User: The target is an SRPBCC family protein from Actinomycetes.

Target sequence: MATECSRRVVIDAPSDDVWRVLADVERMPEWTASMTSARIVEGTATGAGVGLGLAVEIEQPRMPAMVWTVDELTPGRHFRWVATKSGVTTYGDHWVEPIDDGSRTAVRLGIRHTGPLASLVGALTLRRTARYVDLEAEGLKARCEAVAER

Starting minibinder sequence: MENYYGLSEEDMKIVRERQDIGFVKLTEAIKKRYAGTISDEEVDEFFADPDIKDNAYTFLYDVIYDNEFKN

Co-folded model of the target and the binder:
């Protein structure tokens, strides 16, 4: 059953710059309207980004606050975090890939639900999830390109 | 519920009334769709979670808006 939503964007900035913005997770509310707050509740973030086991409490409009824990990490390329509620496990993936000989970056942001009722949760939240992924992708692009122009 | 489509107060009252009706129909459809896999009681327990119920009402708001109010 399709329980996924993703968005790809191309950003006119080098991947190291894109990763630096994306992995600075407590600042996400500065560049995406899909988040009203982000607070590290477990683990250590460096100025360079996320680590395995980092847990971040995120508030989003019209959703309960949820704690997202980093459970996969390839520095500079990918991190995934996971949250569980009501028997549904949700993964958020962030892929970062240099393109065009490193002058630009392709980013893919994905949300995936798993569990016995994942298809139902996915169906009930599809429009909101798709909108929030779009906001994250658009906000990341805008933030990274503004920094590159400085 | 947030009025994110910008409907009049009168139209929002209609939406809330139809959400209540729609929620009953939705849960009945889920019970029928998953009969033999998920019991009626398990469906009721799932939707008793306030966050799940809010997700269902948000979904219904979107559907009602698309069908009855969208230009």
């Amino acid at each position: 059953m399709a329980t996924e939503c993703s968005r790809r964007v191309v950003i006119d900035a080098p991947s190291d710059d894109v990763w630096r913005v994306l992995a600075d997770v407590e600042r996400m509310p500065e560049w995406t309207a899909s988040m009203t707050s982000a607070r590290i509740v477990e683990g250590t973030a460096t100025g360079a980004g996320v680590g395995l086991g980092l847990a971040v409490e995120i508030e989003q409009p019209r959703m309960p606050a949820m704690v997202w824990t980093v459970d996969e990490l390839t520095p500079g390329r990918h991190f995934r975090w996971v949250a569980t509620k009501s028997g549904v496990t949700t993964y958020g993936d962030h892929w970062v890939e240099p393109i065009d000989d490193g002058s630009r970056t392709a980013v893919r942001l994905g949300i995936r639900h798993t569990g016995p009722l994942a298809s139902l949760v996915g169906a009930l939240t599809l429009r909101r999830t798709a909108r929030y992924v779009d906001l994250e992708a658009e906000g990341l692009k805008a933030r990274c390109e503004a920094v590159a122009e400085r | 519920m947030e009025n994110y489509y910008g409907l009049s107060e009168e139209d929002m009252k209609i939406v809330r009334e139809r959400q209540d009706i729609g929620f009953v129909k939705l849960t009945e459809a889920i019970k029928k769709r998953y009969a033999g896999t998920i019991s009626d009681e398990e469906v009721d327990e799932f939707f008793a979670d306030p966050d799940i119920k809010d997700n269902a009402y948000t979904f219904l708001y979107d559907v009602i808006y698309d069908n009855e109010f969208k230009n």

All structures and binding outcomes here are computed predictions, not assay measurements.

With the starting design as the reference, what does F46E do in the binder's helix 2?

Expert: Predicted binding is weaker. F46 rests against the target's L117, L120 and V121, whereas the mutant has no reliable bound position. A charged glutamate probably makes a poor partner for this hydrophobic patch.

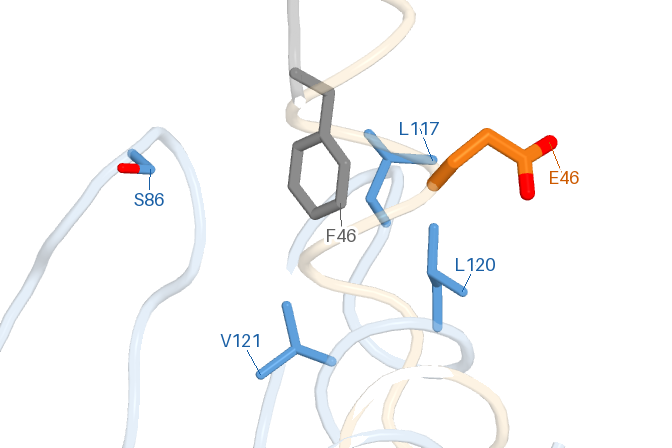
F46E overlaid on the earlier design's pose, with the old side chain gray, the new one orange, and target S86, L117, L120 and V121 blue. Dashes in these pictures mark polar contacts in a single prediction; the text counts only contacts that most of the models share.

User: What about D49E, in the loop after that helix?

Expert: It is expected to reduce affinity. D49 forms a salt bridge with target K85 and a hydrogen bond to S86, and with E49 the binder cannot be placed with confidence. The charge is unchanged, so the extra methylene may be the problem.

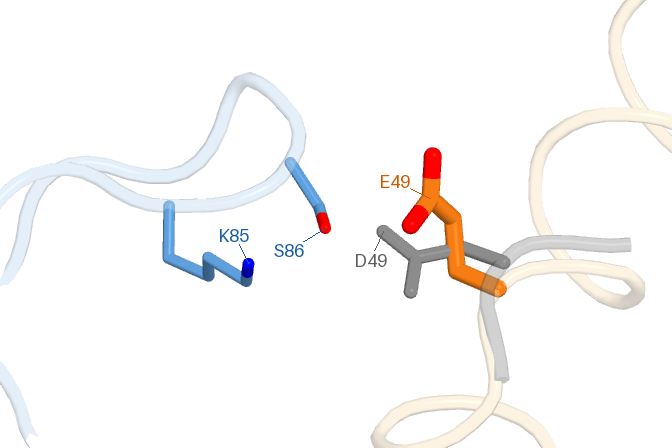
D49E beside target K85 and S86.

User: How does Y4L fare, in the binder's N-terminal loop?

Expert: This mutation is predicted to weaken binding. Y4 lies against target R62, while the leucine variant yields no dependable complex. A flat aromatic ring may suit arginine better than a branched aliphatic side chain does.

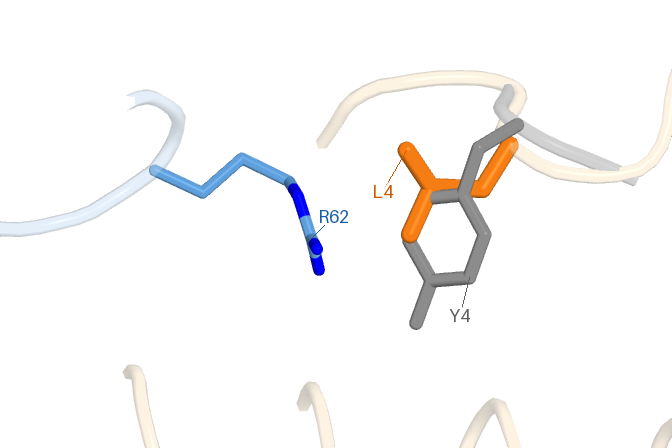
Y4L overlaid on the earlier design's pose, with target R62.

User: And D62W, in the binder's helix 3?

Expert: Predicted binding is weaker, so the starting design remains the reference. Binder D62 touches target R127, but how the mutant docks is uncertain. Putting a bulky neutral ring in place of a carboxylate plausibly sacrifices attraction to the arginine.

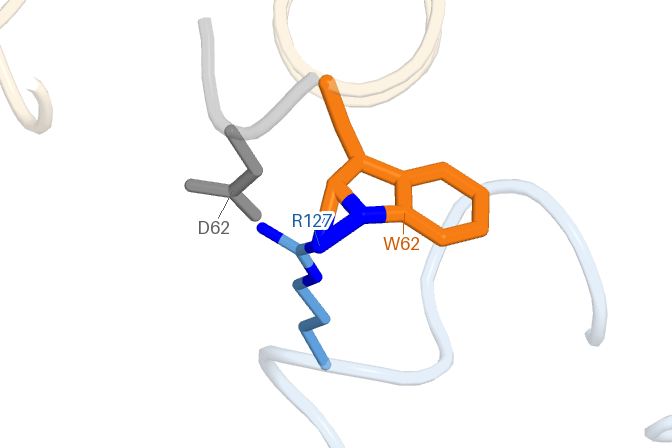
D62W next to target R127.

User: What happens with E42Y, in helix 2?

Expert: It is expected to enhance affinity, and this variant becomes the reference. E42 has no lasting contact with the target, whereas Y42 reaches target L117. Binder I38 also gains target P116, although binder E2 and F46 lose packing against target R62 and L120, respectively. The ring probably extends the binder's cover of the hydrophobic patch.

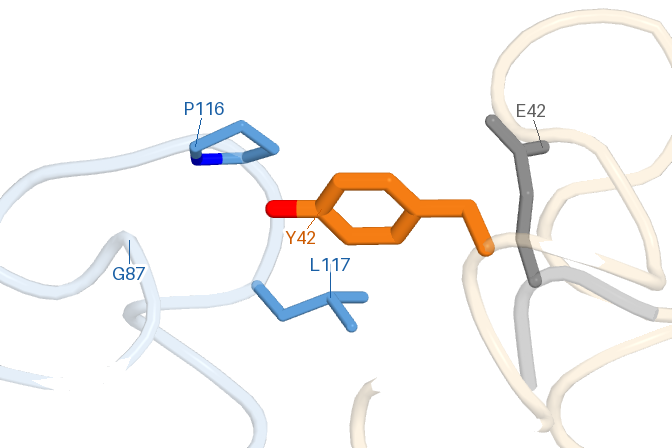
E42Y with target G87, P116 and L117.

User: The next step is T58Y, in helix 3. What does it do?

Expert: Predicted binding is stronger, and Y58 joins Y42 in the reference. Threonine only grazes target R62, while tyrosine lies against both R62 and R128. Binder N55 also gains a backbone hydrogen bond to target R128. The ring's longer reach may be what helps in this setting.

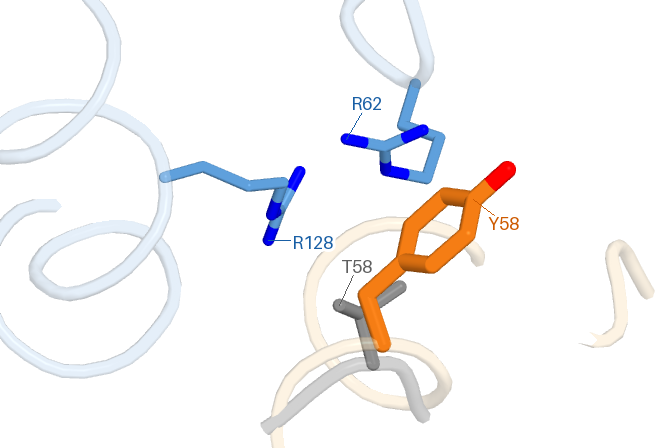
T58Y with target R62 and R128.

User: What does Y4A do in the N-terminal loop?

Expert: It is predicted to weaken binding, so Y4 stays. Alanine still touches target R62, and binder E2 regains packing there, but binder D49 loses its salt bridge to target K85. Together with Y4L, this suggests that tyrosine offers something these aliphatic side chains lack, perhaps its broad face.

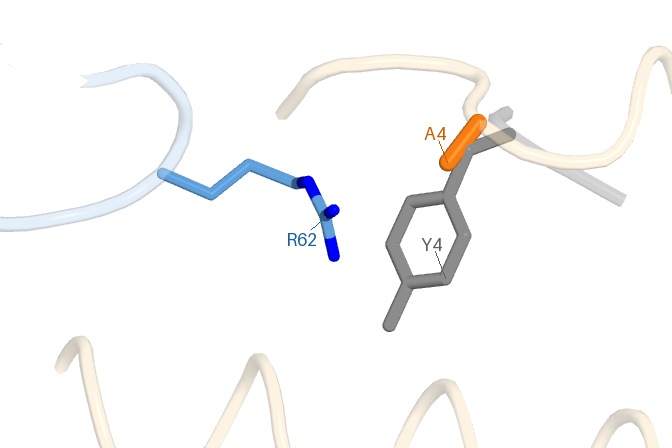
Y4A beside target R62.

User: How about F47V, in helix 2?

Expert: Predicted binding is much weaker, and the mutation is dropped. F47 sits against target L120, and no convincing bound arrangement emerges with valine. Hydrophobicity alone seems insufficient: valine is shorter, and its beta branching is also less favorable in a helix.

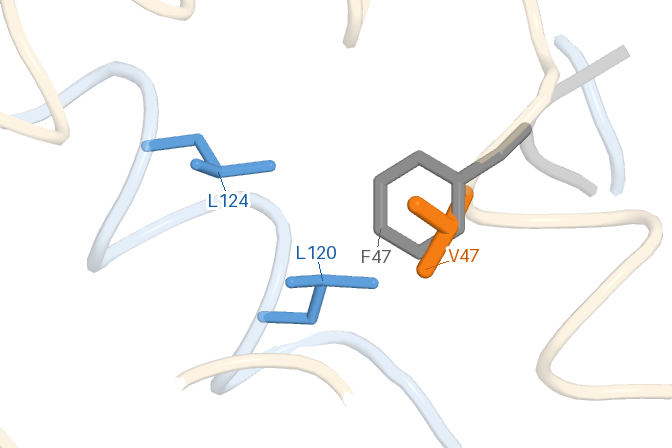
F47V with target L120 and L124.

User: What comes of N55I, in helix 3?

Expert: It is predicted to strengthen binding and is carried into the reference. N55 touches target T125 and hydrogen bonds to R128. Isoleucine gives up that bonding but nestles against target P64, L124 and T125. Meanwhile, target R128 gains a hydrogen bond from binder Y4 and a salt bridge with binder D62. The likely benefit is better nonpolar packing while the arginine finds other polar partners.

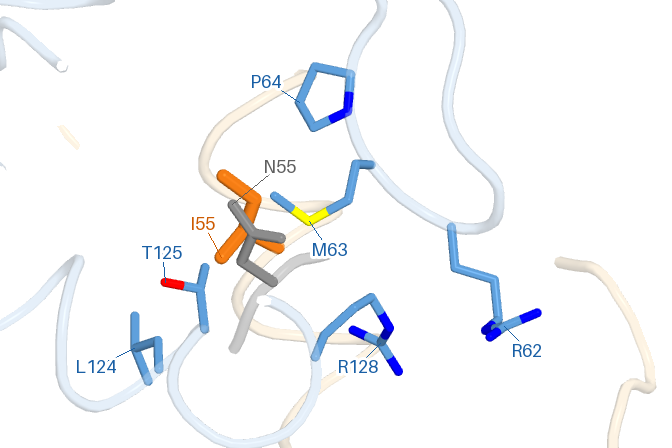
N55I among target R62, M63, P64, L124, T125 and R128.

User: And F59W, one turn along that helix?

Expert: Predicted binding is stronger, so the reference now includes W59. Both rings contact target L124, and binder F46 loses a contact with target V88. The larger indole may cover the leucine better, but the contacts alone do not explain the gain.

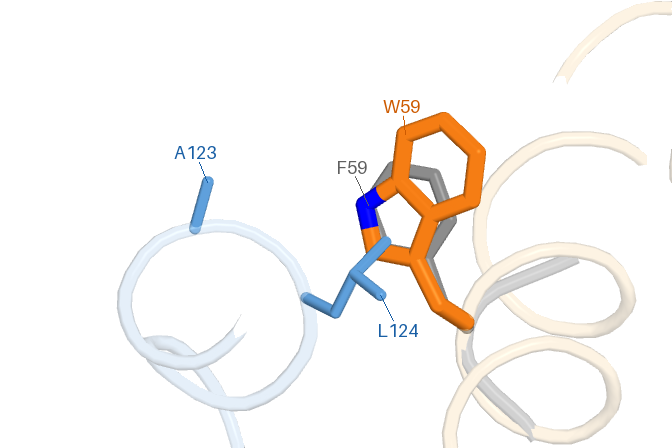
F59W with target A123 and L124.

User: What does I38V do, in the loop before helix 2?

Expert: Expected affinity is about the same, and the reference keeps I38. Isoleucine touches target P116 and L117, while valine retains only P116, and binder Y42 loses its own contact with that proline. This part of the interface appears to tolerate a little less packing.

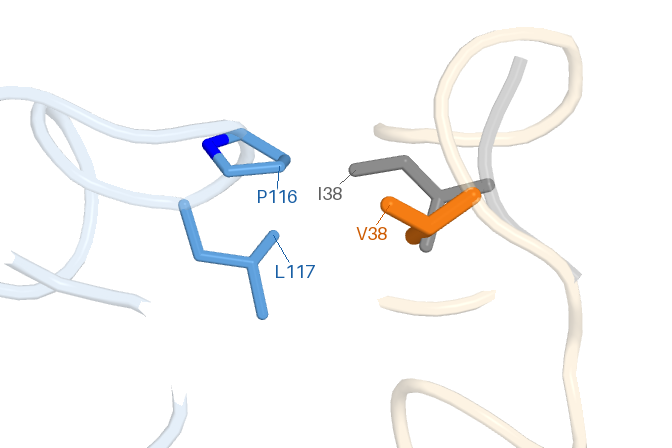
I38V with target P116 and L117.

User: What if D49E is made in the current reference?

Expert: It is again expected to reduce affinity, so D49 stays. Aspartate hydrogen bonds to target S86, whereas glutamate merely touches it. Binder F46 trades target S86 for V88, binder I52 loses target K85, and binder D62 loses its salt bridge to target R128. Both attempts suggest that the shorter acid fits this loop's geometry better.

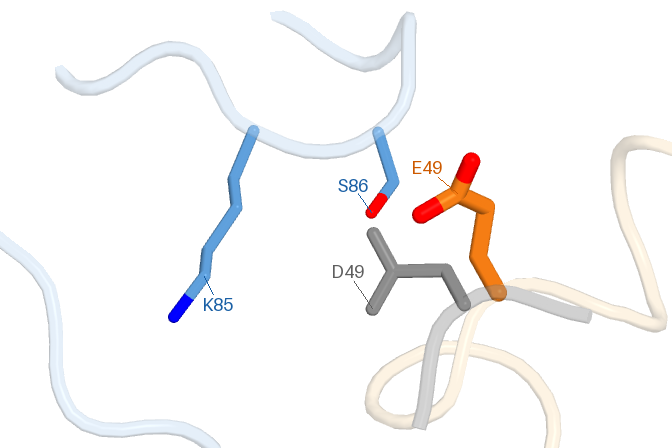
D49E near target K85 and S86.

User: What about reverting position 58 with Y58T?

Expert: Predicted binding is essentially unchanged, and Y58 remains in the reference. Threonine only brushes target R62 and R128, which tyrosine contacts fully, but binder Y4 now settles against R128. That may compensate, and the earlier advantage of Y58 seems to depend on the surrounding residues.

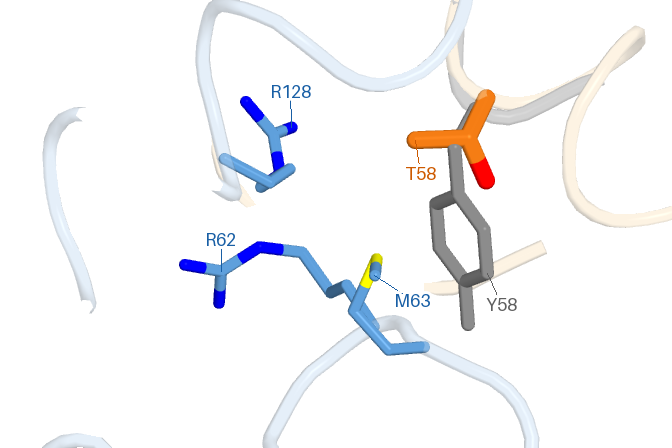
Y58T with target R62, M63 and R128.

User: How does F46Y fare in helix 2?

Expert: It is predicted to weaken binding greatly and is not kept. Tyrosine retains phenylalanine's contacts with target S86, L117 and V121 and adds V88, while binder F47 gains target L124. However, binder Y34 loses target L117, and binder Y42 loses target P116. The contacts do not readily explain so large a drop. Burying a hydroxyl without a partner may be costly, which would fit the result with polar glutamate here.

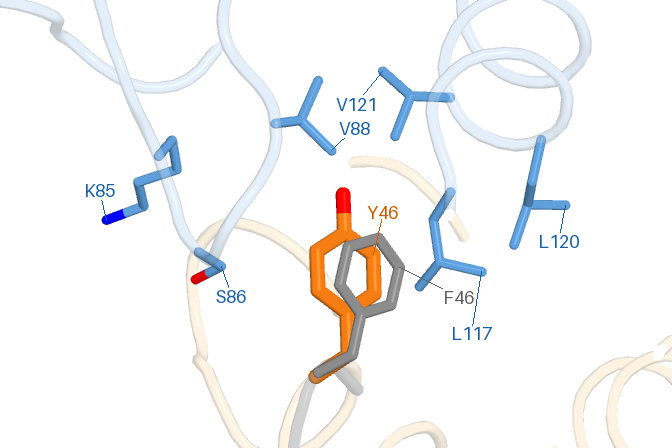
F46Y among target K85, S86, V88, L117, L120 and V121.

User: What does the binder's D62W do in this reference?

Expert: Predicted binding is far weaker, so D62 stays. Tryptophan still touches target R127 but cannot form aspartate's salt bridge to R128. Also lost are binder E2's salt bridge to target R62, binder Y4's hydrogen bond to target R128, and binder I52's contact with target K85. The small acid appears to support a wider polar network.

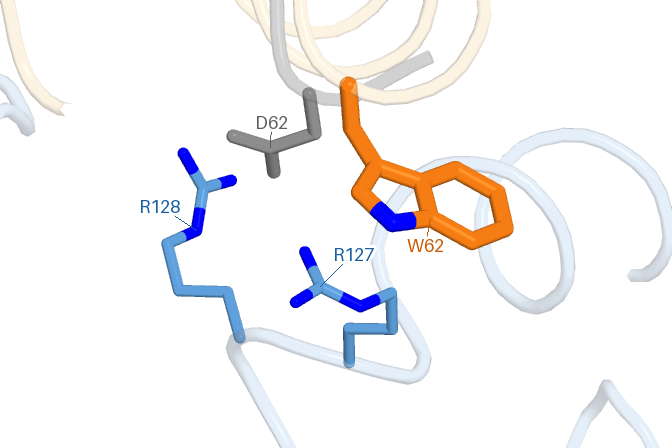
D62W with target R127 and R128.

User: And D54Y, in helix 3?

Expert: Expected affinity hardly changes, and the reference stands. D54 has no consistent target contact. Tyrosine reaches target R62, M63 and P64, and binder F46 gains target L120. Added contact need not improve a design, and here it may be offset by losing a negative charge near a basic surface.

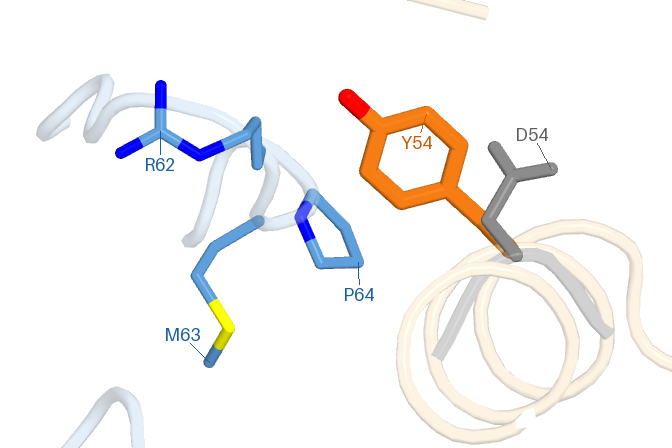
D54Y with target R62, M63 and P64.

User: What is the effect of D51E, early in helix 3?

Expert: The mutation is expected to reduce affinity and is set aside. Both acids touch target P64 and K85 and form a salt bridge with the lysine. Binder I52 loses target K85, while binder F46 gains target V88. These small shifts leave the cause unclear, though a longer, more flexible side chain may cost more to hold in place.

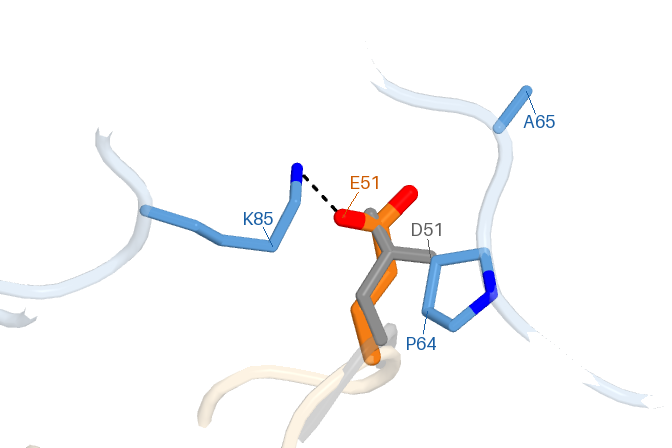
D51E with target P64, A65 and K85.

User: What about I52Q, right beside it?

Expert: Predicted binding is weaker, so I52 is retained. Isoleucine lies against target K85 and S86, while glutamine keeps only S86 and hydrogen bonds to it. Target R128 also loses its hydrogen bond with binder Y4 and its salt bridge with binder D62. The new bond probably fails to repay those losses and the cost of stripping water from an amide.

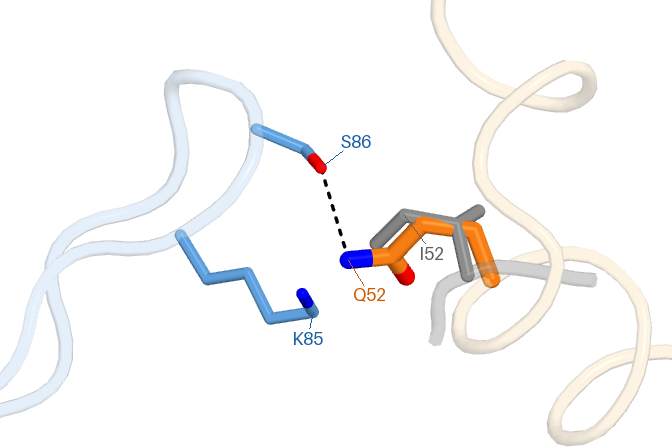
I52Q with target K85 and S86.

User: What happens on reverting position 42 with Y42E?

Expert: This step is predicted to weaken binding, and Y42 stays. Tyrosine covers target P116 and L117, whereas glutamate makes no persistent contact. Binder Y34 and I52 lose target L117 and K85, respectively, although binder F46 gains target L120. The swap favors tyrosine in both directions, supporting the idea that its ring suits this nonpolar spot.

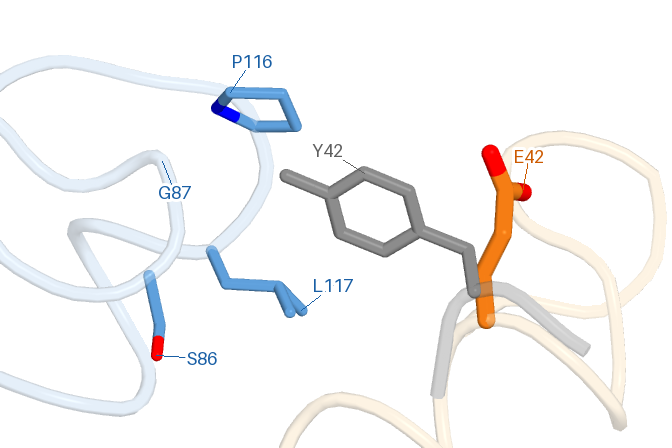
Y42E with target S86, G87, P116 and L117.

User: Which design comes out best overall?

Expert: It is the reference carrying E42Y, N55I, T58Y and F59W, whose predicted binding is far stronger than the starting design's, with a confidently modelled interface.

Final sequence: MENYYGLSEEDMKIVRERQDIGFVKLTEAIKKRYAGTISDEYVDEFFADPDIKDIAYYWLYDVIYDNEFKN

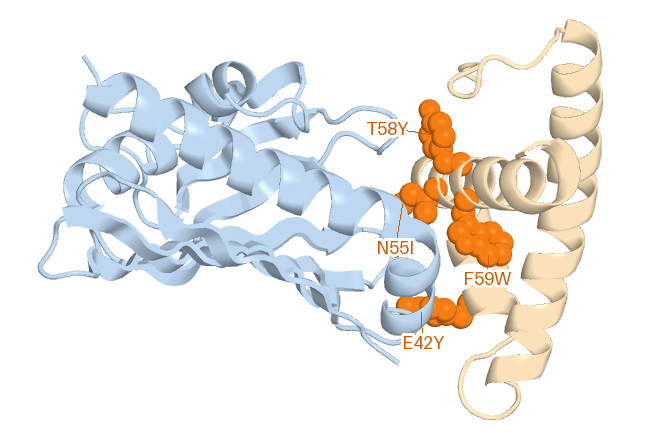
The whole final complex, with the target pale blue, the binder pale orange, and side chains that differ from the start as orange spheres.

User: What does this target want from a binder?

Expert: The predictions favor hydrophobic cover for the target's stretch from P116 to T125, supplied by binder Y42, F46, F47, I55 and W59. That means phenylalanine at 46 and 47, large aromatic rings at 42 and 59, and a nonpolar side chain at 55. Binder I52 extends the packing to target K85 and S86.

Around this core, they favor short acids: binder D49 for target S86, D51 for target K85, and D62 for target R127 and R128. Tyrosine is preferred at binder position 4, beside target R62 and R128. Binder positions 38, 54 and 58 look more forgiving in the final design, at least for the substitutions tried.

The predictions argue most strongly against a hydroxyl on binder F46, a small valine at 47, or tryptophan in place of D62. They also disfavor lengthening the acids at 49 and 51, removing the ring at 4, and placing glutamate at 42 or 46 or glutamine at 52.